Design review of a minibinder against a RelE/ParE family toxin

The binder covers a mostly helical surface of its target, a type II toxin-antitoxin system RelE/ParE family toxin from Pseudomonadota. Charged and polar side chains there flank a nonpolar patch, part of which comes from a neighbouring strand. All structures and changes in binding described here are computed, not measured.

Target sequence: MGKPVKFWGSSQRDVTAFPENAKRIAGHELYLVQQGLDPTDWKAVATVGAGVYEIRVRDEESRGIFRIMYVAKFEDAIHVLHCFQKKTKATAQTDIDLAKERYSDVVAYVQAERAAMRKEKK

Starting design, a minibinder of 90 residues: SDEEEYEVLSEYLAKRRGLRGLPVSEENNGEVAGWLWWMYFEARSPEQLRRYAERVYEDVERALREGRSPEEVIRLAEEVIEDFVEELRQ

This is the structural model for those sequences.
């Protein structure tokens, strides 16, 4: 009974480019979120949008630190906004801005889907 | 296409019902799911993904039914992954 996952923009391509072990961890964490569970390590990213969280991935094999920003509060899907390697202690403004843009796209999409559902049903 | 490959992934993630009555920890489920997701990201076609996802499912289910340890179950899934990686290199 897990929610489907929808990737926005280049986010699927970006997570596919993660090192092998980081990519596997990302899959494990997405599965947890699909089941309605919290990721192993996460943080709210309210500056991107209401209900936006990030999965925090530390990959011991590559020694890299990765982030997957998503929103799961909508009933239709888990929306993955942005996947990236963290290069510095602070999240770059460009990553925040990109995620904000995609968040607004998600909101518009969900609103359109809800309108279509009401038109077809009942 | 990505939609076809996602449909295959979704099918095998949903097969958790086939594993539910077996001694599978939540961590064990997550490890297998992580590898299914990994194959989805790497697969070159929905047909390829289905072949390897089916092997993972069948091998894991059999091992669990036989009462094998969680570590052994994970190792079997990893063996399928190694075969998948070898095919990608060709």
């Amino acid at each position: 009974m897990g929610k489907p996952v929808k990737f926005w923009g280049s986010s699927q391509r970006d997570v596919t480019a993660f090192p092998e072990n980081a990519k596997r961890i990302a899959g494990h964490e997405l599965y947890l979120v699909q089941q309605g569970l919290d990721p192993t390590d996460w943080k709210a990213v309210a500056t991107v949008g209401a209900g936006v969280y990030e999965i925090r991935v530390r990959d011991e094999e590559s020694r890299g630190i990765f982030r997957i920003m998503y929103v799961a509060k909508f009933e239709d899907a888990i929306h993955v906004l942005h996947c990236f390697q963290k290069k510095t202690k602070a999240t770059a403004q460009t990553d925040i801005d990109l995620a904000k843009e995609r968040y607004s796209d998600v909101v518009a999409y969900v609103q359109a889907e809800r309108a279509a559902m009401r038109k077809e049903k009942k | 296409s990505d939609e076809e490959e996602y449909e295959v992934l979704s099918e095998y993630l949903a097969k958790r019902r086939g594993l539910r009555g077996l001694p599978v920890s939540e961590e064990n489920n997550g490890e297998v799911a992580g590898w299914l997701w990994w194959m989805y990201f790497e697969a070159r076609s929905p047909e390829q993904l289905r072949r390897y996802a089916e092997r993972v499912y069948e091998d894991v289910e059999r091992a669990l039914r036989e009462g094998r340890s969680p570590e052994e179950v994970i190792r079997l899934a990893e063996e399928v992954i190694e075969d998948f990686v070898e095919e990608l290199r060709q």

Helix 2 of the binder supplies most of the starting interface. Its W37 lies against target V5, F7, G27, L30 and Q34, while its W38, Y40, F41 and E42 meet the stretch from target Q12 to R24. Helix 1 adds contacts through Y6 and L13.

Under Y40R, predicted affinity for the target goes down from that of the start. Binder Y40, in helix 2, rests against target Q12 and hydrogen-bonds to it, whereas the arginine design has no reliable bound model. Arginine can also donate hydrogen bonds, so the loss may lie in trading a rigid ring for a flexible, charged chain. The start remains the running best.

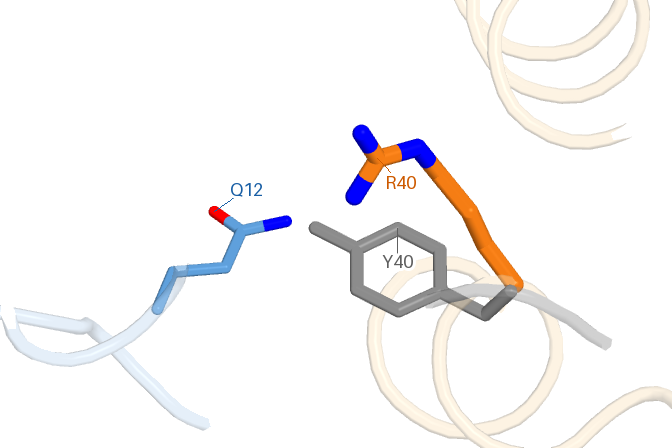
Y40R beside target Q12, with the old side chain in gray, the new one in orange and the target residue in blue. Dashes in these pictures mark polar contacts in a single prediction; only those that persist from model to model count as bonds in the text.

With W38E applied, binding is predicted to be reduced. Binder W38, in helix 2, lies along target E20, K23 and R24 and hydrogen-bonds to the E20 backbone. Glutamate might seem suited to the two basic residues, but it cannot be placed with confidence. It probably misses both the broad surface of the indole and its hydrogen-bond donor. W38 stays.

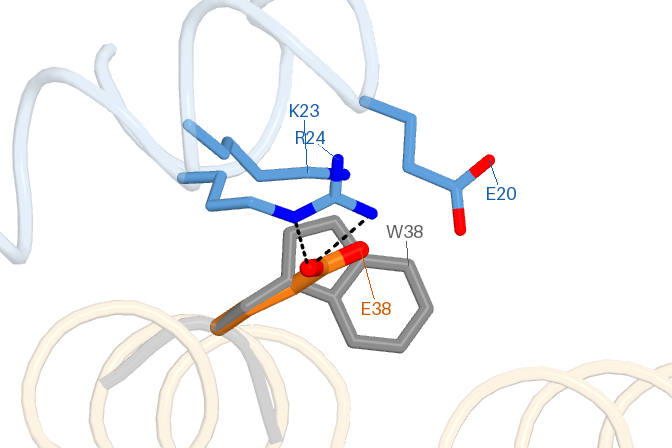
W38E with target E20, K23 and R24.

Once G30A is made, the binder is expected to grip the target more tightly than the running best does. Glycine at this helix 2 position only grazes target H28 and Y31. Alanine packs against both, and binder N29 also settles against Y31. The methyl group probably fills a small gap, and alanine may steady the helix as well. G30A is carried forward.

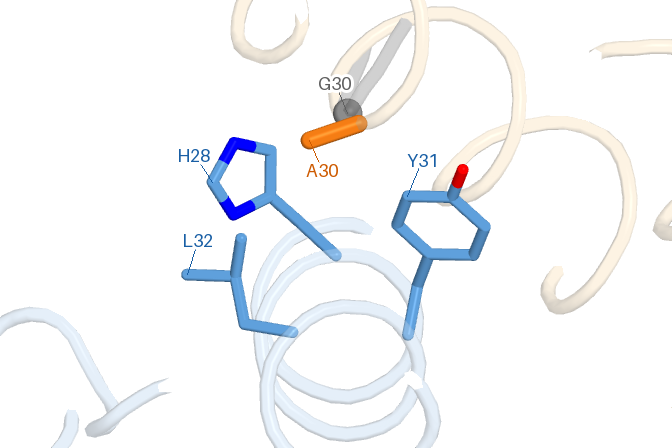
G30A with target H28, Y31 and L32.

In the calculations, N29H+F41M is predicted to weaken binding greatly. Both positions are in helix 2, where N29 contacts target Y31 and F41 sits among target F7, V15, T16 and K23. No dependable pose emerges for the new design. A flexible methionine may fill that site less well than a ring, but its effect cannot be separated from the histidine's. Neither is kept.

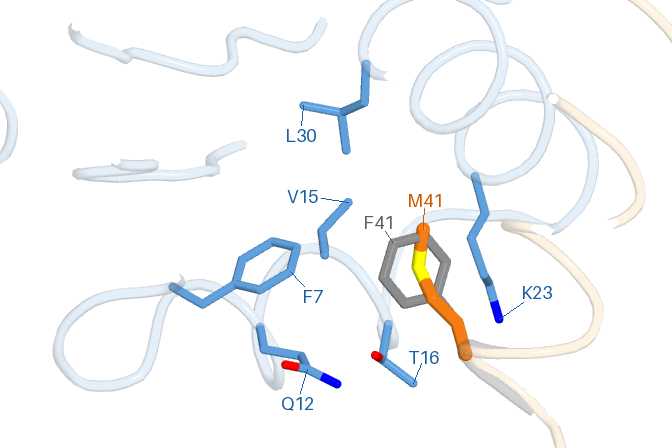
F41M, laid onto the earlier design's pose, with target F7, Q12, V15, T16, K23 and L30.

Under R17L+E42R, modelled affinity falls sharply. In the running best, R17 of helix 1 hydrogen-bonds to target Q35, and E42 of helix 2 forms a salt bridge with target K23. The new arrangement is uncertain, but a leucine side chain cannot make that hydrogen bond, and arginine would bring positive charge toward the lysine. Either could contribute, and both are dropped.

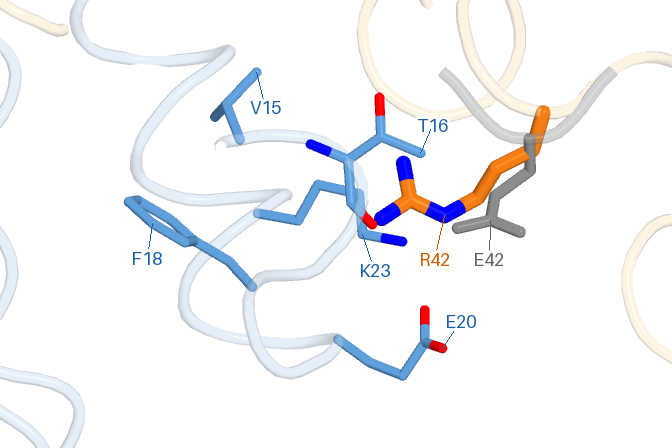
E42R, overlaid on the earlier design's pose, with target V15, T16, F18, E20 and K23.

With S1M in place, computed binding is reduced. The serine at the binder's N terminus has no lasting contact with the target, and methionine only brushes target Q12. These contacts do not explain the decline. S1 is retained.

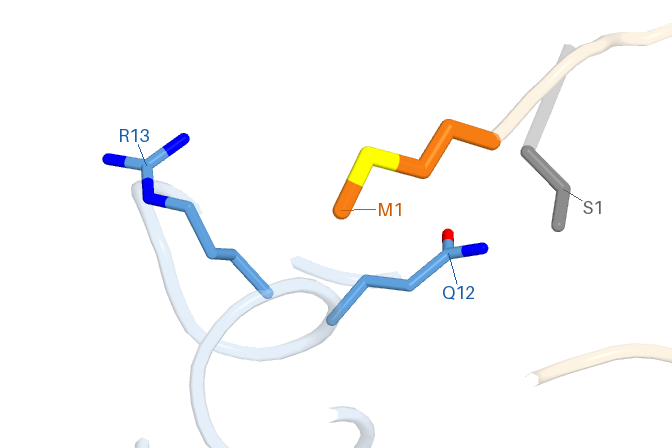
S1M near target Q12 and R13.

Once E27W+W38H is made, the binder is predicted to hold the target far more loosely than the running best does. The pair replaces two helix 2 residues: E27, which hydrogen-bonds to target H28, and W38, which covers target E20, K23 and R24. The model gives no trustworthy replacement contacts. Histidine's smaller ring may cover too little, although the bulky tryptophan at 27 could also be costly. The pair is set aside.

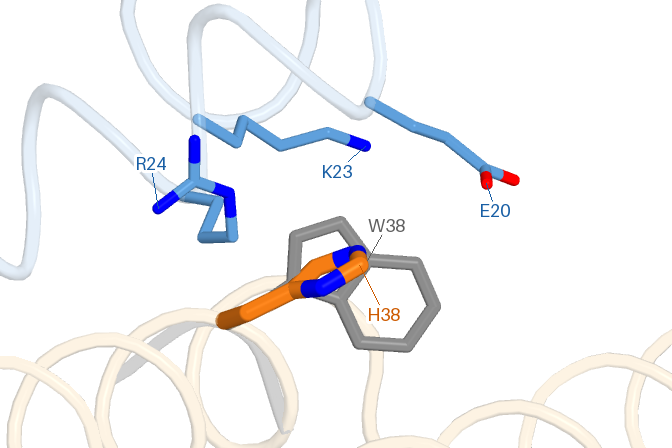
W38H with target E20, K23 and R24.

The calculations predict that Y6S weakens binding greatly. From helix 1 of the running best, Y6 leans on target P4 and hydrogen-bonds to target Q34 and the V5 backbone. The serine design has no well-defined pose. Serine keeps a hydroxyl, but probably holds it too close to the helix to reach those partners, and it has no ring to set against the proline. Y6 stays.

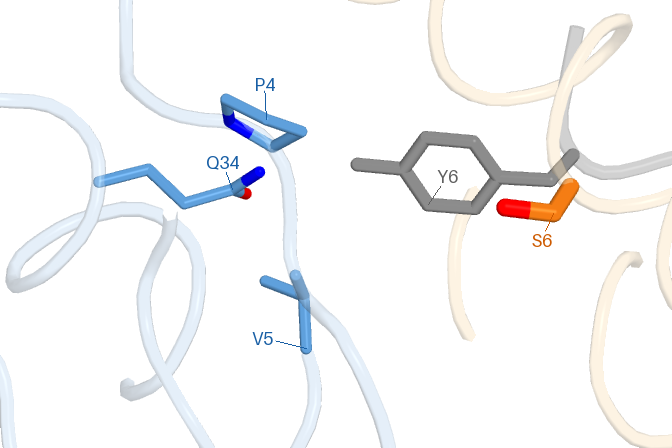
Y6S with target P4, V5 and Q34.

Under D2R+W35Y, predicted affinity goes up. In helix 1, D2 has no persistent target contact, and arginine makes only a glancing one with target Q12. In helix 2, tyrosine lies against target R24 as tryptophan does, while binder L13 loses its packing with target Y31. Either ring can suit an arginine neighbour, but the contacts offer no clear reason for the gain, and neither substitution can be credited alone. Both join the running best.

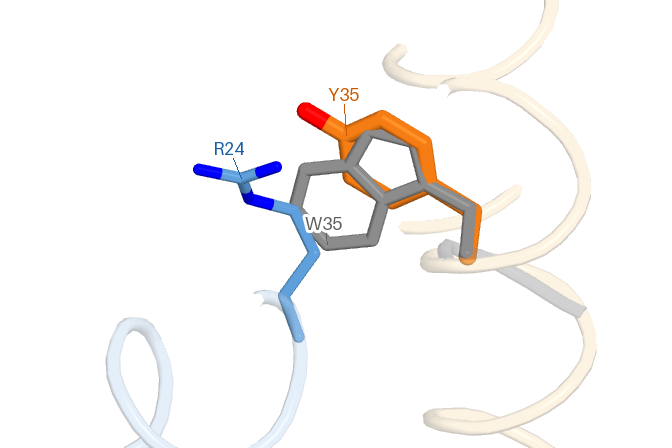
W35Y beside target R24.

With R17A+F41T applied, binding is expected to be much reduced. Alanine cannot keep the hydrogen bond from binder R17 to target Q35. Threonine is smaller and more polar than F41, so it would probably leave the site around target F7 and V15 underfilled. The design cannot be positioned reliably, and each substitution's share of the loss is unknown. Neither goes forward.

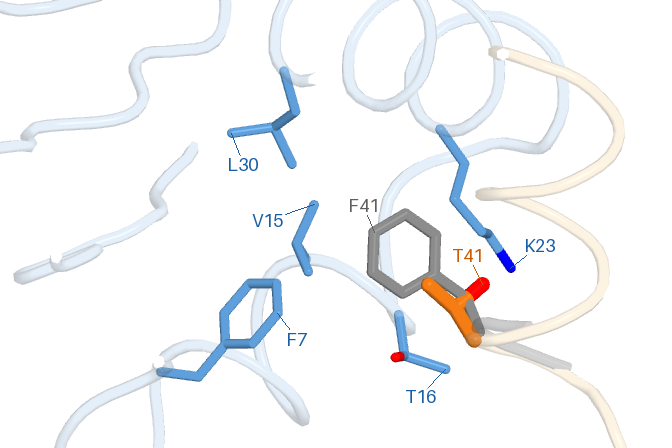
F41T, placed on the earlier design's pose, with target F7, V15, T16, K23 and L30.

Once A30P+Q90R is made, the modelled grip on the target is far looser than that of the running best. Binder A30 nestles against target H28 and Y31, while Q90, at the C terminus, has no regular target partner. No convincing complex results. Proline lacks the backbone NH used in helical hydrogen bonding and may distort helix 2 where it meets the target, making it the likelier cause, though it is not tested alone. Both are discarded.

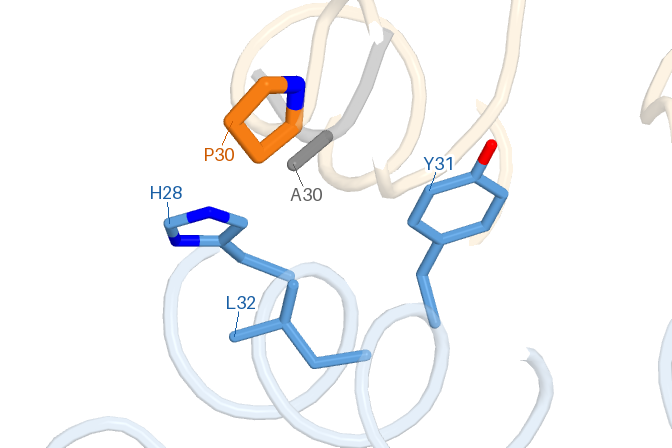
A30P, laid onto the earlier design's pose, with target H28, Y31 and L32.

By computation, Y6R+G21K weakens binding severely. Binder Y6 engages target P4, V5 and Q34, whereas G21 lies in a loop with no stable target contact. Where the new side chains sit is unresolved. Together with Y6S, the result suggests that tyrosine's shape matters and that length alone cannot replace it, though losing a loop glycine could also strain the binder. The running best is unchanged.

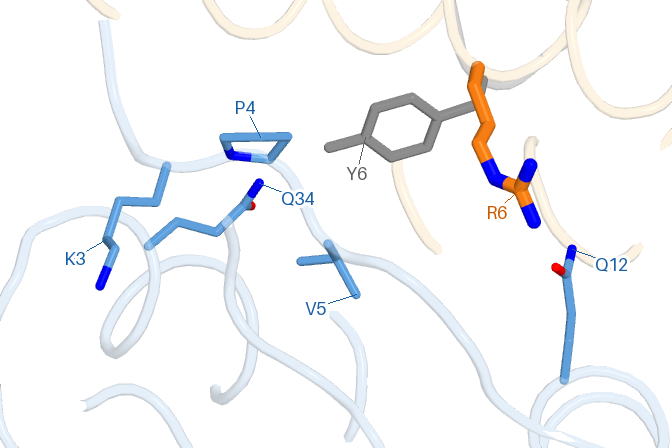
Y6R, overlaid on the earlier design's pose, with target K3, P4, V5, Q12 and Q34.

Under F41L, predicted affinity holds about steady. Leucine keeps phenylalanine's contacts with target V15, T16 and K23, gives up F7 and picks up Q12. Binder L13 also returns to target Y31. This site therefore seems to accept a bulky nonpolar side chain without needing an aromatic one. With no clear gain, F41 is retained.

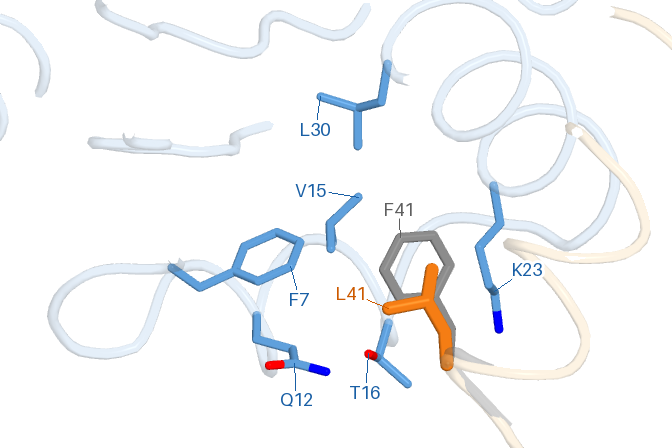
F41L with target F7, Q12, V15, T16, K23 and L30.

With V85K applied, binding is predicted to be greatly enhanced. Valine at this helix 4 position makes no sustained contact with the target. The longer lysine reaches target E20, lying against it and forming a salt bridge, and binder L13 regains its packing with target Y31. The likely benefit is a charge partner for the E20 side chain, whose backbone is already held by binder W38. V85K is carried forward.

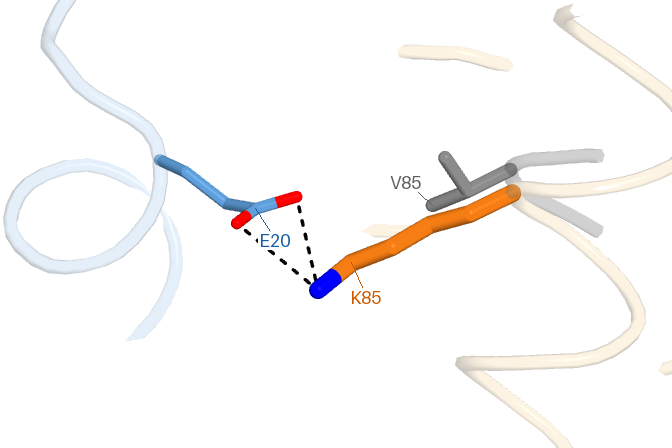
V85K beside target E20.

Once R16V+N29L is made, the binder is expected to hold the target more tightly than the running best does. Position 16, in helix 1, only skims target Y31 as either arginine or valine. At position 29, leucine touches Y31 more lightly than asparagine does. Elsewhere, binder Y6 gains packing against target P4, and L13 loses its packing against Y31. The contacts leave the improvement unexplained, and the pair enters the running best together.

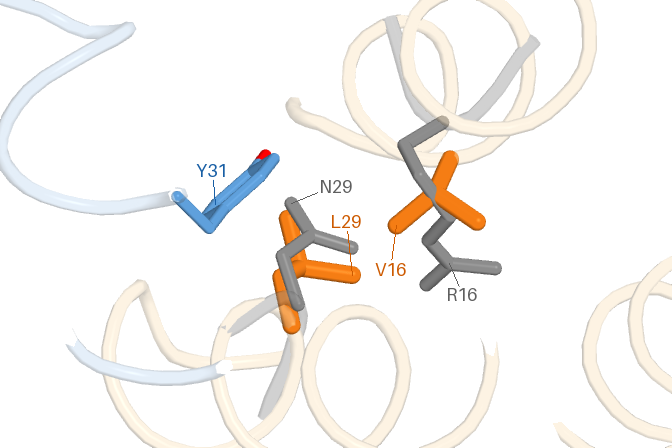
R16V+N29L around target Y31.

In the calculations, F41D is predicted to weaken binding greatly. It removes the ring that sits among target F7, V15, T16 and K23, and no credible bound arrangement remains. Since leucine is tolerated, the probable problem is a short, charged side chain in a partly nonpolar site, for which the nearby K23 apparently does not compensate. F41 stays.

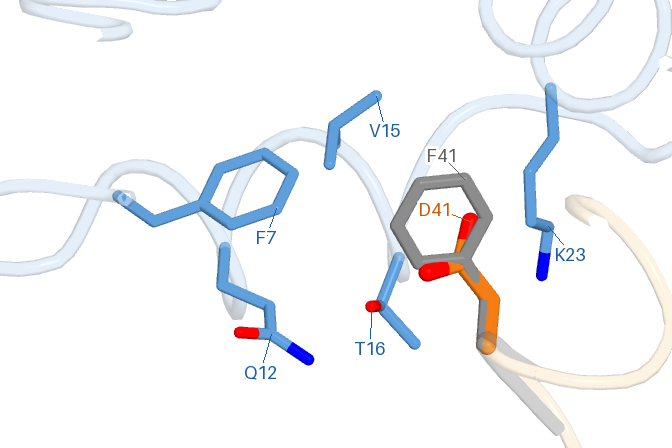
F41D, placed on the earlier design's pose, with target F7, Q12, V15, T16 and K23.

Under G34T, computed affinity drops steeply. Binder G34, in helix 2, lightly touches target R24, G27 and H28. Threonine packs against R24 and H28, and binder R2 and Y6 gain packing with target Q12 and V5, respectively. However, binder E27 loses its hydrogen bond to H28, and A30 comes away from target H28 and L32. The branched side chain seems to prop apart helices that otherwise fit closely. G34 is kept.

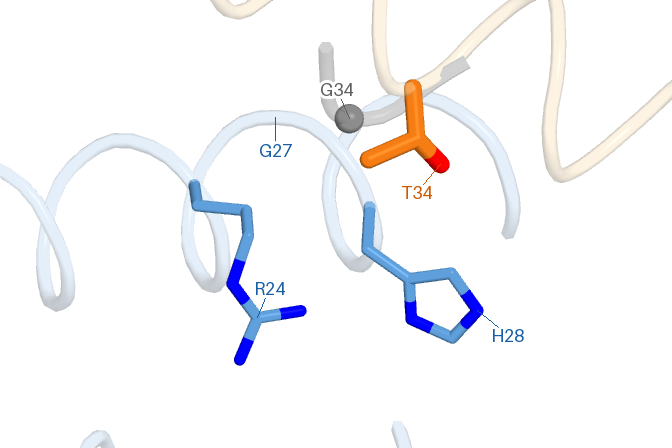
G34T with target R24, G27 and H28.

The best design overall carries D2R+R16V+N29L+G30A+W35Y+V85K. It is predicted to bind far better than the start, and its interface is modelled with confidence.

Final sequence: SREEEYEVLSEYLAKVRGLRGLPVSEENLAEVAGYLWWMYFEARSPEQLRRYAERVYEDVERALREGRSPEEVIRLAEEVIEDFKEELRQ

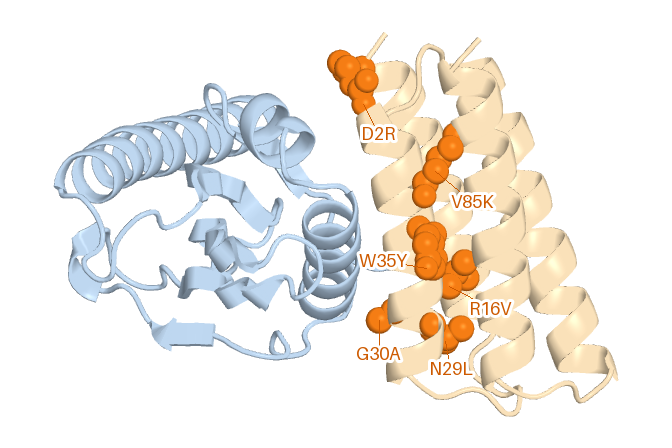
The whole final complex, with the target in pale blue, the binder in pale orange and the side chains that differ from the start as orange spheres.

For this target, the predictions favor a helix with small residues where the two proteins approach closely and large ones farther along. On the binder, that means alanine at 30 against target H28, Y31 and L32, and glycine at 34. They then favor tryptophan at 38 across target E20, K23 and R24, tyrosine at 40 beside target Q12, and phenylalanine or leucine at 41 near target V15. Binder W37 covers the nonpolar patch in both the starting and final models, although no design tests a replacement.

Around that core, the predictions favor binder Y6 reaching the backbone of target V5, and lysine at 85 paired with target E20. The links from binder R17, E27 and E42 to target Q35, H28 and K23, respectively, look worth keeping, though each is replaced only in a double substitution. The predictions argue against threonine at 34, acidic residues at 38 or 41, giving up the tyrosine ring at 6 or 40 and, less certainly, proline at 30.